# Reading an antibody interface, swap by swap

The target, bis(5'-nucleosyl)-tetraphosphatase [asymmetrical]: MTEKAAGFVIFKRADGLVKYLLLQASDRDHHWTPPKGRLDEGETYLDAAIRETKEESGLERNDYMIIPDFRHVMKYLANGKPKEVVYMLAELKNLNTKVELSHEHQKFEWCPLLEACRLVKYPQAVFLLQEVEAFLAKAQN

The starting antibody Fv: VH: QVQLVQSGAEVKKPGASVKVSCKAFGYTFTKYRIHWVRQAPGQGLEWVGWIKPQIDSTRYAQKFQGRVTMTRDTSISTAYMELSRLRSDDTAVYYCARYYIFRRYADISWGQGTMVTVSS VL: DIQMTQSPSSVSASVGDRVTIACQASQYIQVILNWYQQRPGKAPQLLIYKASNLQSGVPSRFSGSGSGTDFTLTINSLQPEDFATYYCQQDVSRPYTFGGGTKLEIK

Structure prediction before any mutation:
């Protein structure tokens, strides 16, 4: 049975760059991902993304602006089981807002595209970030 | 066991300031936010703000922005809330709470409350 | 700010009754809603978090339901110790606003 999860690619515009929020897991492989997590019973993907972003990064619904018309479905195997993560897109409103990690993550970084791609392990995550970057470039026009 | 012990009741005149303390016992003080919630006599609960003691990070309800300051002293595991330019409608019991809800777990522990009376 | 509206503001009931308290948010809050009980002269105590999760040590006669904007606290088979004031609170976005309270009184 495919595990369903949702998250946000959260970005900010600083130093002339788009920078993406990545969180490093505290446990064994120390993977870097955007905030994400499993859907609870009765949640939409948007519900789960909002909740997991608060739980994992401390960023609350009013700290960011959800960017419409972006939705990315990422599929991969986690511990031999199929997993599906729906990523939506959000922009941090105030650059001074601080990320506050739970015990499930040990580090966070705001990374421009190239550095973000080096941190994520899966080609599918690299593709996600590249797709967001392209989307943002088009939307600016 | 988690316990929060607050300073005693205060009587103040309008325009003065009050500083309420909240001493924490039974857990690692710096790991959890301390929330401040007040309750005017016969009225409901109102969130004032929180402090994250590890990094001295604070957030206040907009209504109190500019009048409230939340601080802590990690060496004695104590949080403080100072409210300035007091008005009669600041009369309330002020509670501190160690607030933690994460995943399928919740643990909220409250201080006993501090009555602050503002009268001319 | 997200306004939280509780109804009724007070309710009279007898031991053994079933009581339902409603809470409505002015904006969509998913299931990020807590219920508290407050006895006179005491600090509030958490009953239910995230709309339906019963806090450890809270009797099973308490239950919570709802999502989005409409939420309900239900007390089945009311006991003498349940006569108190009940508050809902949203915890999705600062400021973490409370409902106005529902005072539960002996009939």
């Amino acid at each position: 049975m495919t595990e369903k999860a949702a998250g946000f690619v959260i970005f900010k515009r600083a130093d002339g760059l788009v920078k993406y929020l990545l969180l490093q897991a505290s446990d064994r492989d120390h993977h870097w991902t955007p905030p994400k997590g499993r859907l609870d019973e009765g949640e939409t993907y948007l519900d789960a993304a909002i909740r997991e972003t608060k739980e994992e990064s401390g960023l609350e619904r009013n700290d960011y602006m959800i960017i419409p018309d972006f939705r990315h479905v990422m599929k991969y195997l986690a511990n031999g089981k199929p997993k599906e993560v729906v990523y939506m897109l959000a922009e941090l409103k105030n650059l001074n807002t601080k990320v506050e990690l739970s015990h499930e993550h040990q580090k966070f970084e705001w990374c421009p595209l190239l550095e973000a791609c080096r941190l994520v392990k899966y080609p599918q995550a690299v593709f996600l970030l590249q797709e967001v970057e392209a989307f943002l470039a088009k939307a600016q026009n | 066991q988690v316990q929060l012990v607050q300073s005693g009741a205060e009587v103040k005149k309008p325009g003065a300031s009050v500083k309420v303390s909240c001493k924490a016992f039974g857990y690692t003080f710096t790991k959890y936010r301390i929330h401040w919630v007040r309750q005017a006599p016969g009225q409901g609960l109102e969130w004032v703000g929180w402090i994250k003691p590890q990094i001295d990070s604070t957030r206040y309800a907009q209504k109190f922005q500019g009048r409230v300051t939340m601080t802590r002293d990690t060496s004695i595991s104590t949080a403080y809330m100072e409210l300035s330019r007091l008005r009669s409608d600041d009369t309330a019991v002020y509670y501190c709470a160690r607030y933690y809800i994460f995943r399928r777990y919740a643990d909220i522990s409250w201080g006993q409350g501090t009555m602050v009376t503002v009268s001319s | 700010d997200i306004q939280m509206t509780q109804s009724p503001s007070s309710v009279s009931a007898s031991v053994g009754d079933r009581v339902t308290i409603a809470c409505q948010a002015s904006q969509y809050i998913q299931v990020i809603l807590n219920w508290y009980q407050q006895r006179p002269g005491k600090a509030p105590q958490l009953l239910i978090y995230k709309a339906s999760n019963l806090q450890s040590g809270v009797p099973s006669r308490f239950s919570g339901s709802g999502s989005g904007t409409d939420f309900t606290l239900t007390i089945n088979s009311l006991q003498p110790e349940d006569f108190a004031t009940y508050y809902c609170q949203q915890d999705v976005s600062r400021p973490y606003t409370f409902g106005g309270g529902t005072k539960l009184e002996i009939k």

The site is strongly acidic. Its helical part carries Asp47, Glu52, Glu55, Glu56 and Asp63 alongside the basic Arg51 and Lys54, while loops supply Asp40, Glu60, Glu100 and the stretch from Ser102 to Glu104.

Binder residues are marked HC (heavy chain) or LC (light chain), and unmarked residues belong to the target. Numbering runs sequentially along each chain. Every structure and outcome here is computed, not measured. Each round tests one swap against the parent, the best design so far.

## Round 1: HC F102Q

Consider HC F102Q, in CDR-H3. Does it raise, lower or preserve binding?

Prediction: Lowers it greatly, and the parent stays.

HC Phe102 rests against Glu55, Ser102, His103 and Glu104, spanning a helix and a loop. With glutamine, the model cannot place the binder reliably. A flexible polar chain is probably a poor substitute for the broad ring.

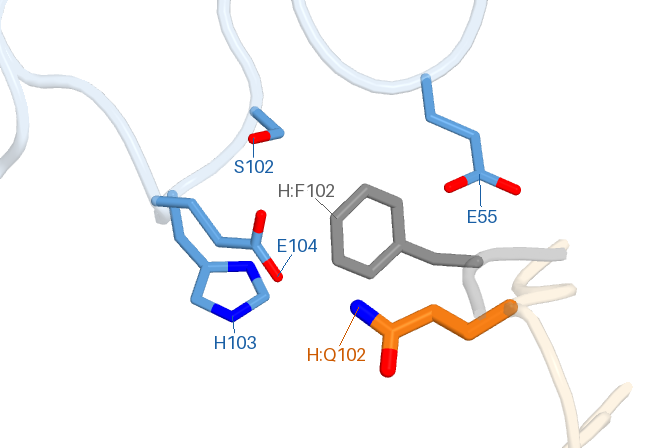
HC F102Q, with the old side chain in gray, the new in orange, and target Glu55, Ser102, His103 and Glu104 in blue. Each close-up shows one of several predicted models, with close polar atoms joined by dashes; a bond that most other predictions lack is treated as absent in the text.

## Round 2: HC F102V

How should the HC F102V variant rank against the parent?

Prediction: Far below it, so phenylalanine remains.

Valine is hydrophobic, but it too leaves the bound arrangement uncertain. This suggests that greasiness alone is insufficient, and that reaching from Glu55 to the His103 loop takes the ring's size and shape.

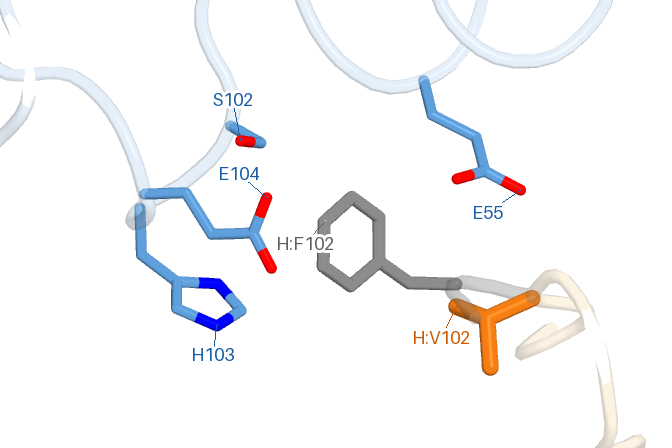
HC F102V beside target Glu55, Ser102, His103 and Glu104.

## Round 3: HC R103K

After HC R103K, one step along CDR-H3, how well does this antibody bind?

Prediction: Probably far less well than before. The swap is dropped.

Although close to the like-charged Arg51, HC Arg103 forms salt bridges with Glu52, Glu55, Glu56 and Glu104. Lysine keeps the charge, yet gives no dependable model of the complex. Arginine's wide guanidinium group can engage several carboxylates at once, which lysine's single amine presumably cannot match.

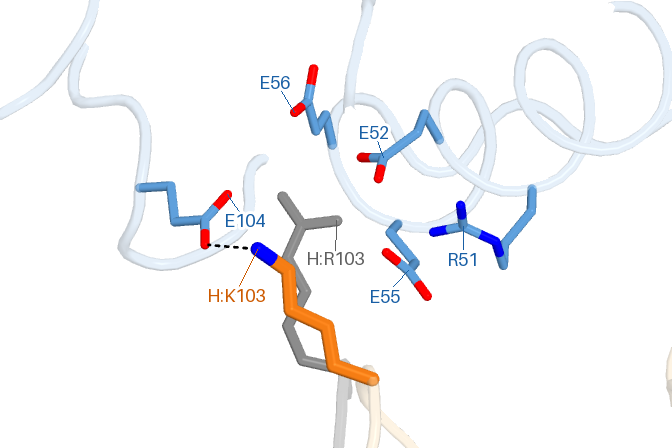
HC R103K among target Arg51, Glu52, Glu55, Glu56 and Glu104.

## Round 4: HC R104Y

Judge HC R104Y, also in CDR-H3: does binding drop?

Prediction: No, it holds about steady. The parent is retained.

HC Arg104 makes a salt bridge with Asp40, whereas tyrosine hydrogen-bonds to that residue and lies against it. The exchange appears roughly even, so positive charge seems dispensable here.

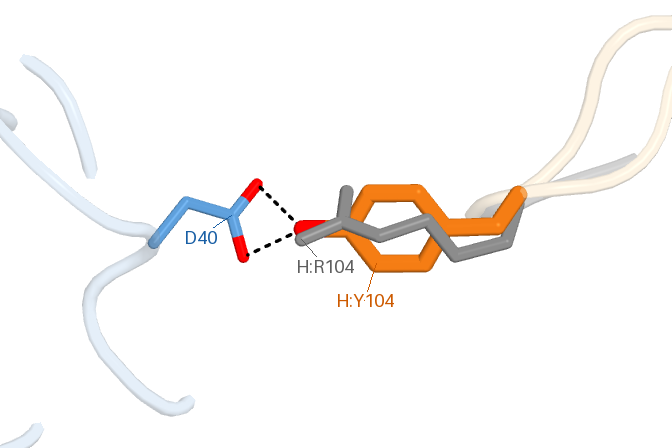
HC R104Y beside target Asp40.

## Round 5: LC R94Q

Does LC R94Q, in CDR-L3, weaken or strengthen the association?

Prediction: Weakens it, so arginine stays.

LC Arg94 lies along Glu60, shares a backbone hydrogen bond with it, and forms salt bridges to both Glu60 and Asp63. The glutamine variant cannot be positioned with confidence, so its contacts are unknown. A neutral amide cannot make those bridges, which is the likely cost.

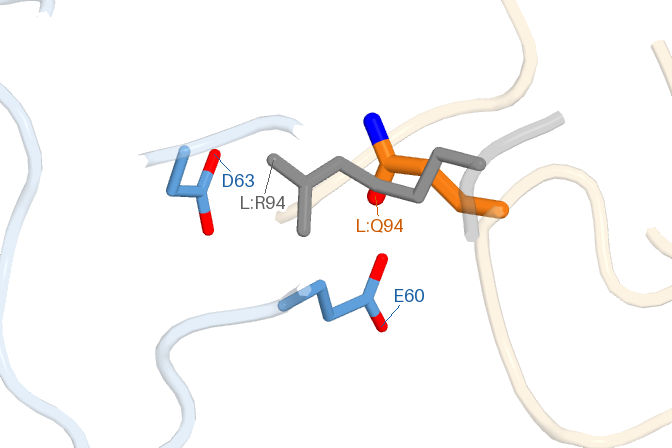
LC R94Q with target Glu60 and Asp63.

## Round 6: HC K52N

Consider HC K52N, in CDR-H2. Does binding rise, fall or hold?

Prediction: It rises greatly, and this variant becomes the parent.

HC Lys52 only grazes Glu100, despite their opposite charges. The shorter asparagine sits against Glu100 and hydrogen-bonds to it, while LC Arg94 gains a backbone hydrogen bond to Asn62. A well-placed neutral group can apparently do more than a loosely placed charge.

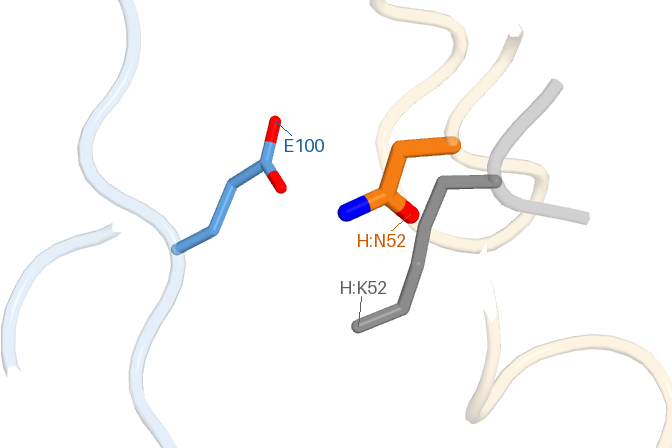
HC K52N beside target Glu100.

## Round 7: LC Q30H

Where should LC Q30H, in CDR-L1, rank against the parent?

Prediction: About level with it. The swap is not carried forward.

LC Gln30 leans on Asp47 and hydrogen-bonds to its backbone. Histidine still touches Asp47, but also contacts Glu43 and moves the hydrogen bond there. Elsewhere, HC Arg103 settles against Glu55. One polar contact seems to stand in for another.

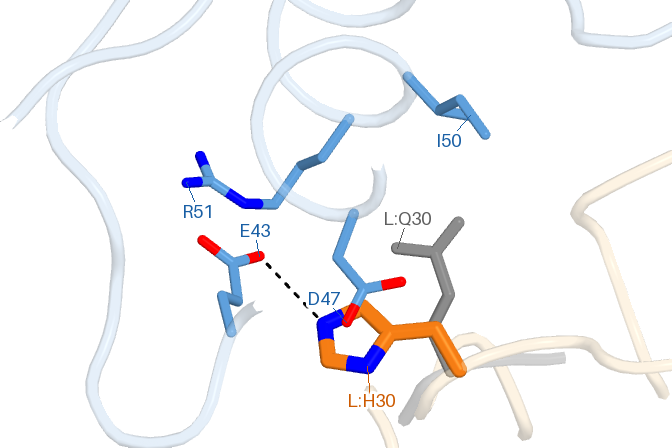
LC Q30H with target Glu43, Asp47, Ile50 and Arg51.

## Round 8: LC Q30D

With LC Q30D instead, how well does the antibody bind?

Prediction: Probably much less well than the parent, which stays.

Aspartate gives up the Asp47 contacts and puts a negative charge near Glu43. Farther away, HC Arg33 and HC Ile55 lose their contacts with Glu100, and LC Arg94 loses its bond to Asn62. Since histidine is tolerated, charge repulsion is a plausible cause, perhaps shifting the whole binder.

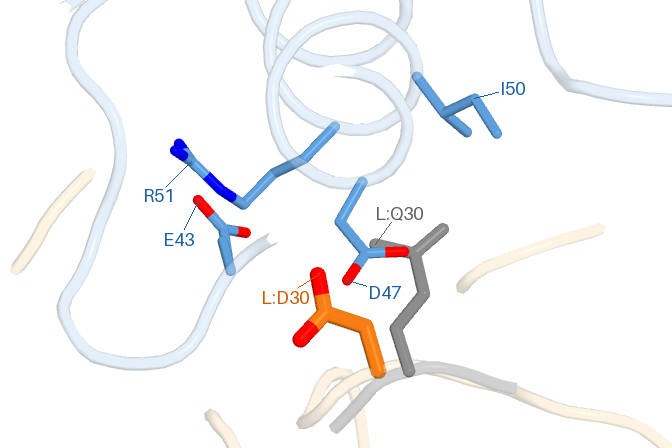
LC Q30D with target Glu43, Asp47, Ile50 and Arg51.

## Round 9: LC I32F

Judge LC I32F, also in CDR-L1: does binding drop?

Prediction: No, it climbs. The swap joins HC K52N in the parent.

LC Ile32 has no lasting contact with the target, but phenylalanine reaches Arg51 and Lys54. Their long side chains offer hydrocarbon surface to a ring, which may explain the gain. Other contacts adjust too: LC Gln30 meets Ile50 and HC Arg103 presses on Glu55, while LC Arg94 loses its backbone bond to Asn62.

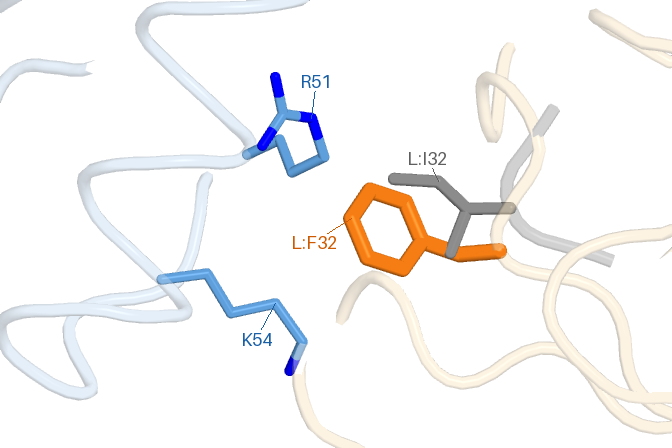
LC I32F beside target Arg51 and Lys54.

## Round 10: HC F102R

Does HC F102R strengthen or weaken the association?

Prediction: Weakens it severely, and the parent stands.

Of the ring's partners, arginine keeps only Glu55. Its neighbor HC Arg103 loses the salt bridges to Glu52 and Glu55, ending up against Asp40 and near the like-charged Arg38. A new contact between HC Lys31 and His103 does not compensate. Together with glutamine and valine, this suggests that the ring both fits the surface and helps position HC Arg103.

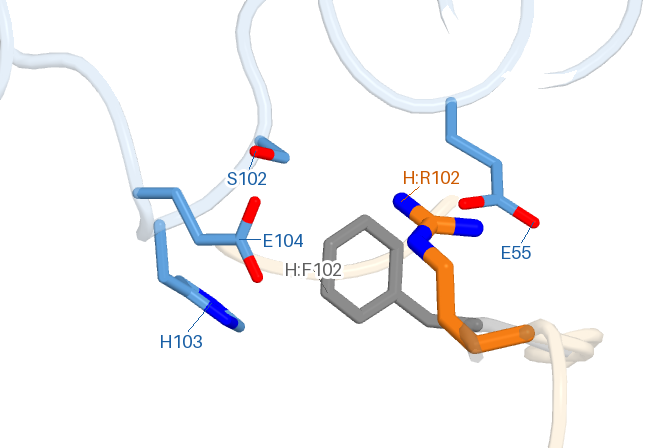
HC F102R with target Glu55, Ser102, His103 and Glu104.

## Round 11: HC W50R

Consider HC W50R, in CDR-H2. Does it raise, lower or preserve binding?

Prediction: Roughly preserves it. The parent keeps tryptophan.

HC Trp50 just brushes Glu60. Arginine forms a salt bridge with Glu100, HC Arg33 packs against that same residue, and HC Ile55 gains a backbone hydrogen bond to Lys98. These added contacts do not explain the unchanged standing.

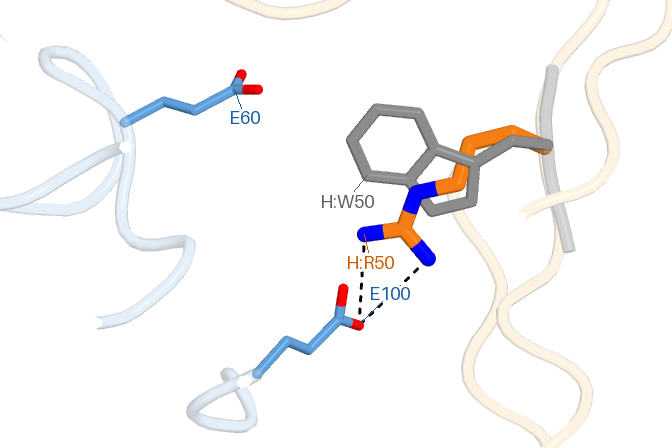
HC W50R with target Glu60 and Glu100.

## Round 12: LC Y96D

How should LC Y96D, in CDR-L3, rank against the parent?

Prediction: Below it, so the swap is set aside.

LC Tyr96 hydrogen-bonds to Lys54 and Glu60 and rests on the latter, while aspartate holds no consistent contact. Nearby, LC Ser93 loses its bond to Asn62 and LC Arg94 its backbone bond to Glu60. New salt bridges, from HC Arg33 to Glu60 and HC Arg59 to Asp63, apparently fail to repay the loss.

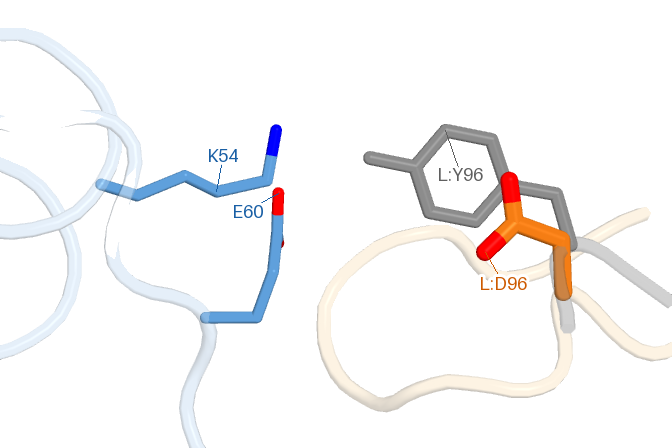
LC Y96D beside target Lys54 and Glu60.

## Round 13: LC Y28N

After LC Y28N, in CDR-L1, how well does the antibody bind?

Prediction: Probably less well than before. Tyrosine is kept.

LC Tyr28 lies against Asp47 and hydrogen-bonds to it. Asparagine can also form hydrogen bonds, but finds no stable partner on the target, most likely because it is too short.

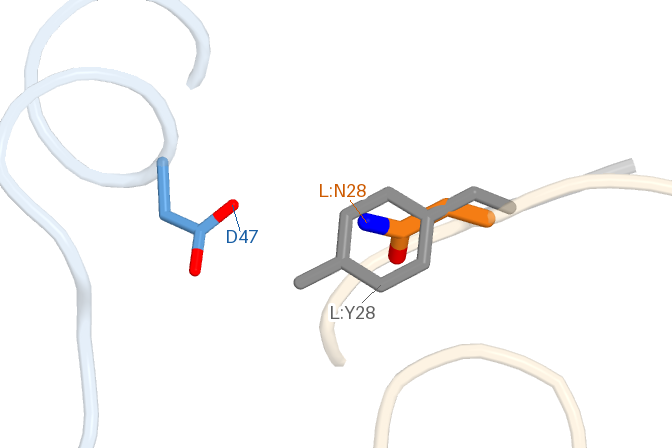
LC Y28N beside target Asp47.

## Round 14: LC Y96N

Judge the LC Y96N variant: does binding drop?

Prediction: Yes, it drops, and the parent is unchanged.

Asparagine loses tyrosine's hydrogen bonds and only skims Glu60, while LC Asp91 loses its backbone bond to Lys54. HC Arg33 picks up Gly58 and Glu60, but HC Ser57 lets go of Glu100. Because neutral asparagine and charged aspartate both fall short, the missing ring and hydroxyl are a better explanation than charge alone.

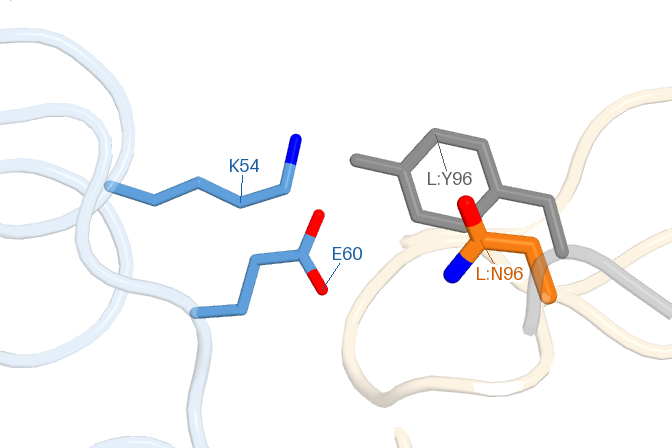
LC Y96N beside target Lys54 and Glu60.

## What this target wants

The best design carries HC K52N and LC I32F, and is predicted to bind far better than the start, with a confidently modelled interface.

Its sequence: VH: QVQLVQSGAEVKKPGASVKVSCKAFGYTFTKYRIHWVRQAPGQGLEWVGWINPQIDSTRYAQKFQGRVTMTRDTSISTAYMELSRLRSDDTAVYYCARYYIFRRYADISWGQGTMVTVSS VL: DIQMTQSPSSVSASVGDRVTIACQASQYIQVFLNWYQQRPGKAPQLLIYKASNLQSGVPSRFSGSGSGTDFTLTINSLQPEDFATYYCQQDVSRPYTFGGGTKLEIK

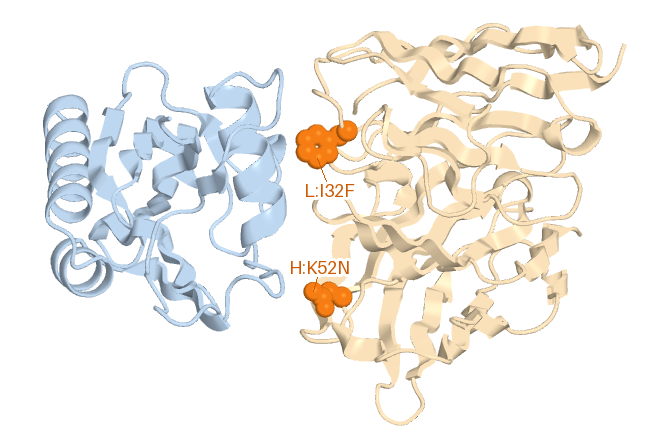
The final complex, with the target in pale blue, the binder in pale orange, and the HC Asn52 and LC Phe32 side chains as orange spheres.

The predictions favor a CDR-H3 with phenylalanine at HC 102, spanning Glu55 and the His103 loop, and arginine at HC 103, among the glutamates. Around Glu100 they favor the short amide of HC Asn52, accompanied by HC Arg33, HC Ile55 and HC Ser57.

On the light chain, they favor aromatic side chains with reach: tyrosine at LC 28 for Asp47, phenylalanine at LC 32 for Arg51 and Lys54, and tyrosine at LC 96 for Lys54 and Glu60. Arginine suits LC 94, facing Glu60 and Asp63. There is room for histidine at LC 30, tyrosine at HC 104 and arginine at HC 50.

They argue against shrinking the contacting rings at HC 102, LC 28 and LC 96, using lysine at HC 103, or placing an acid at LC 30. Even on this acidic site, extra positive charge brings no predicted gain where it is tried, and shape and placement appear to matter at least as much.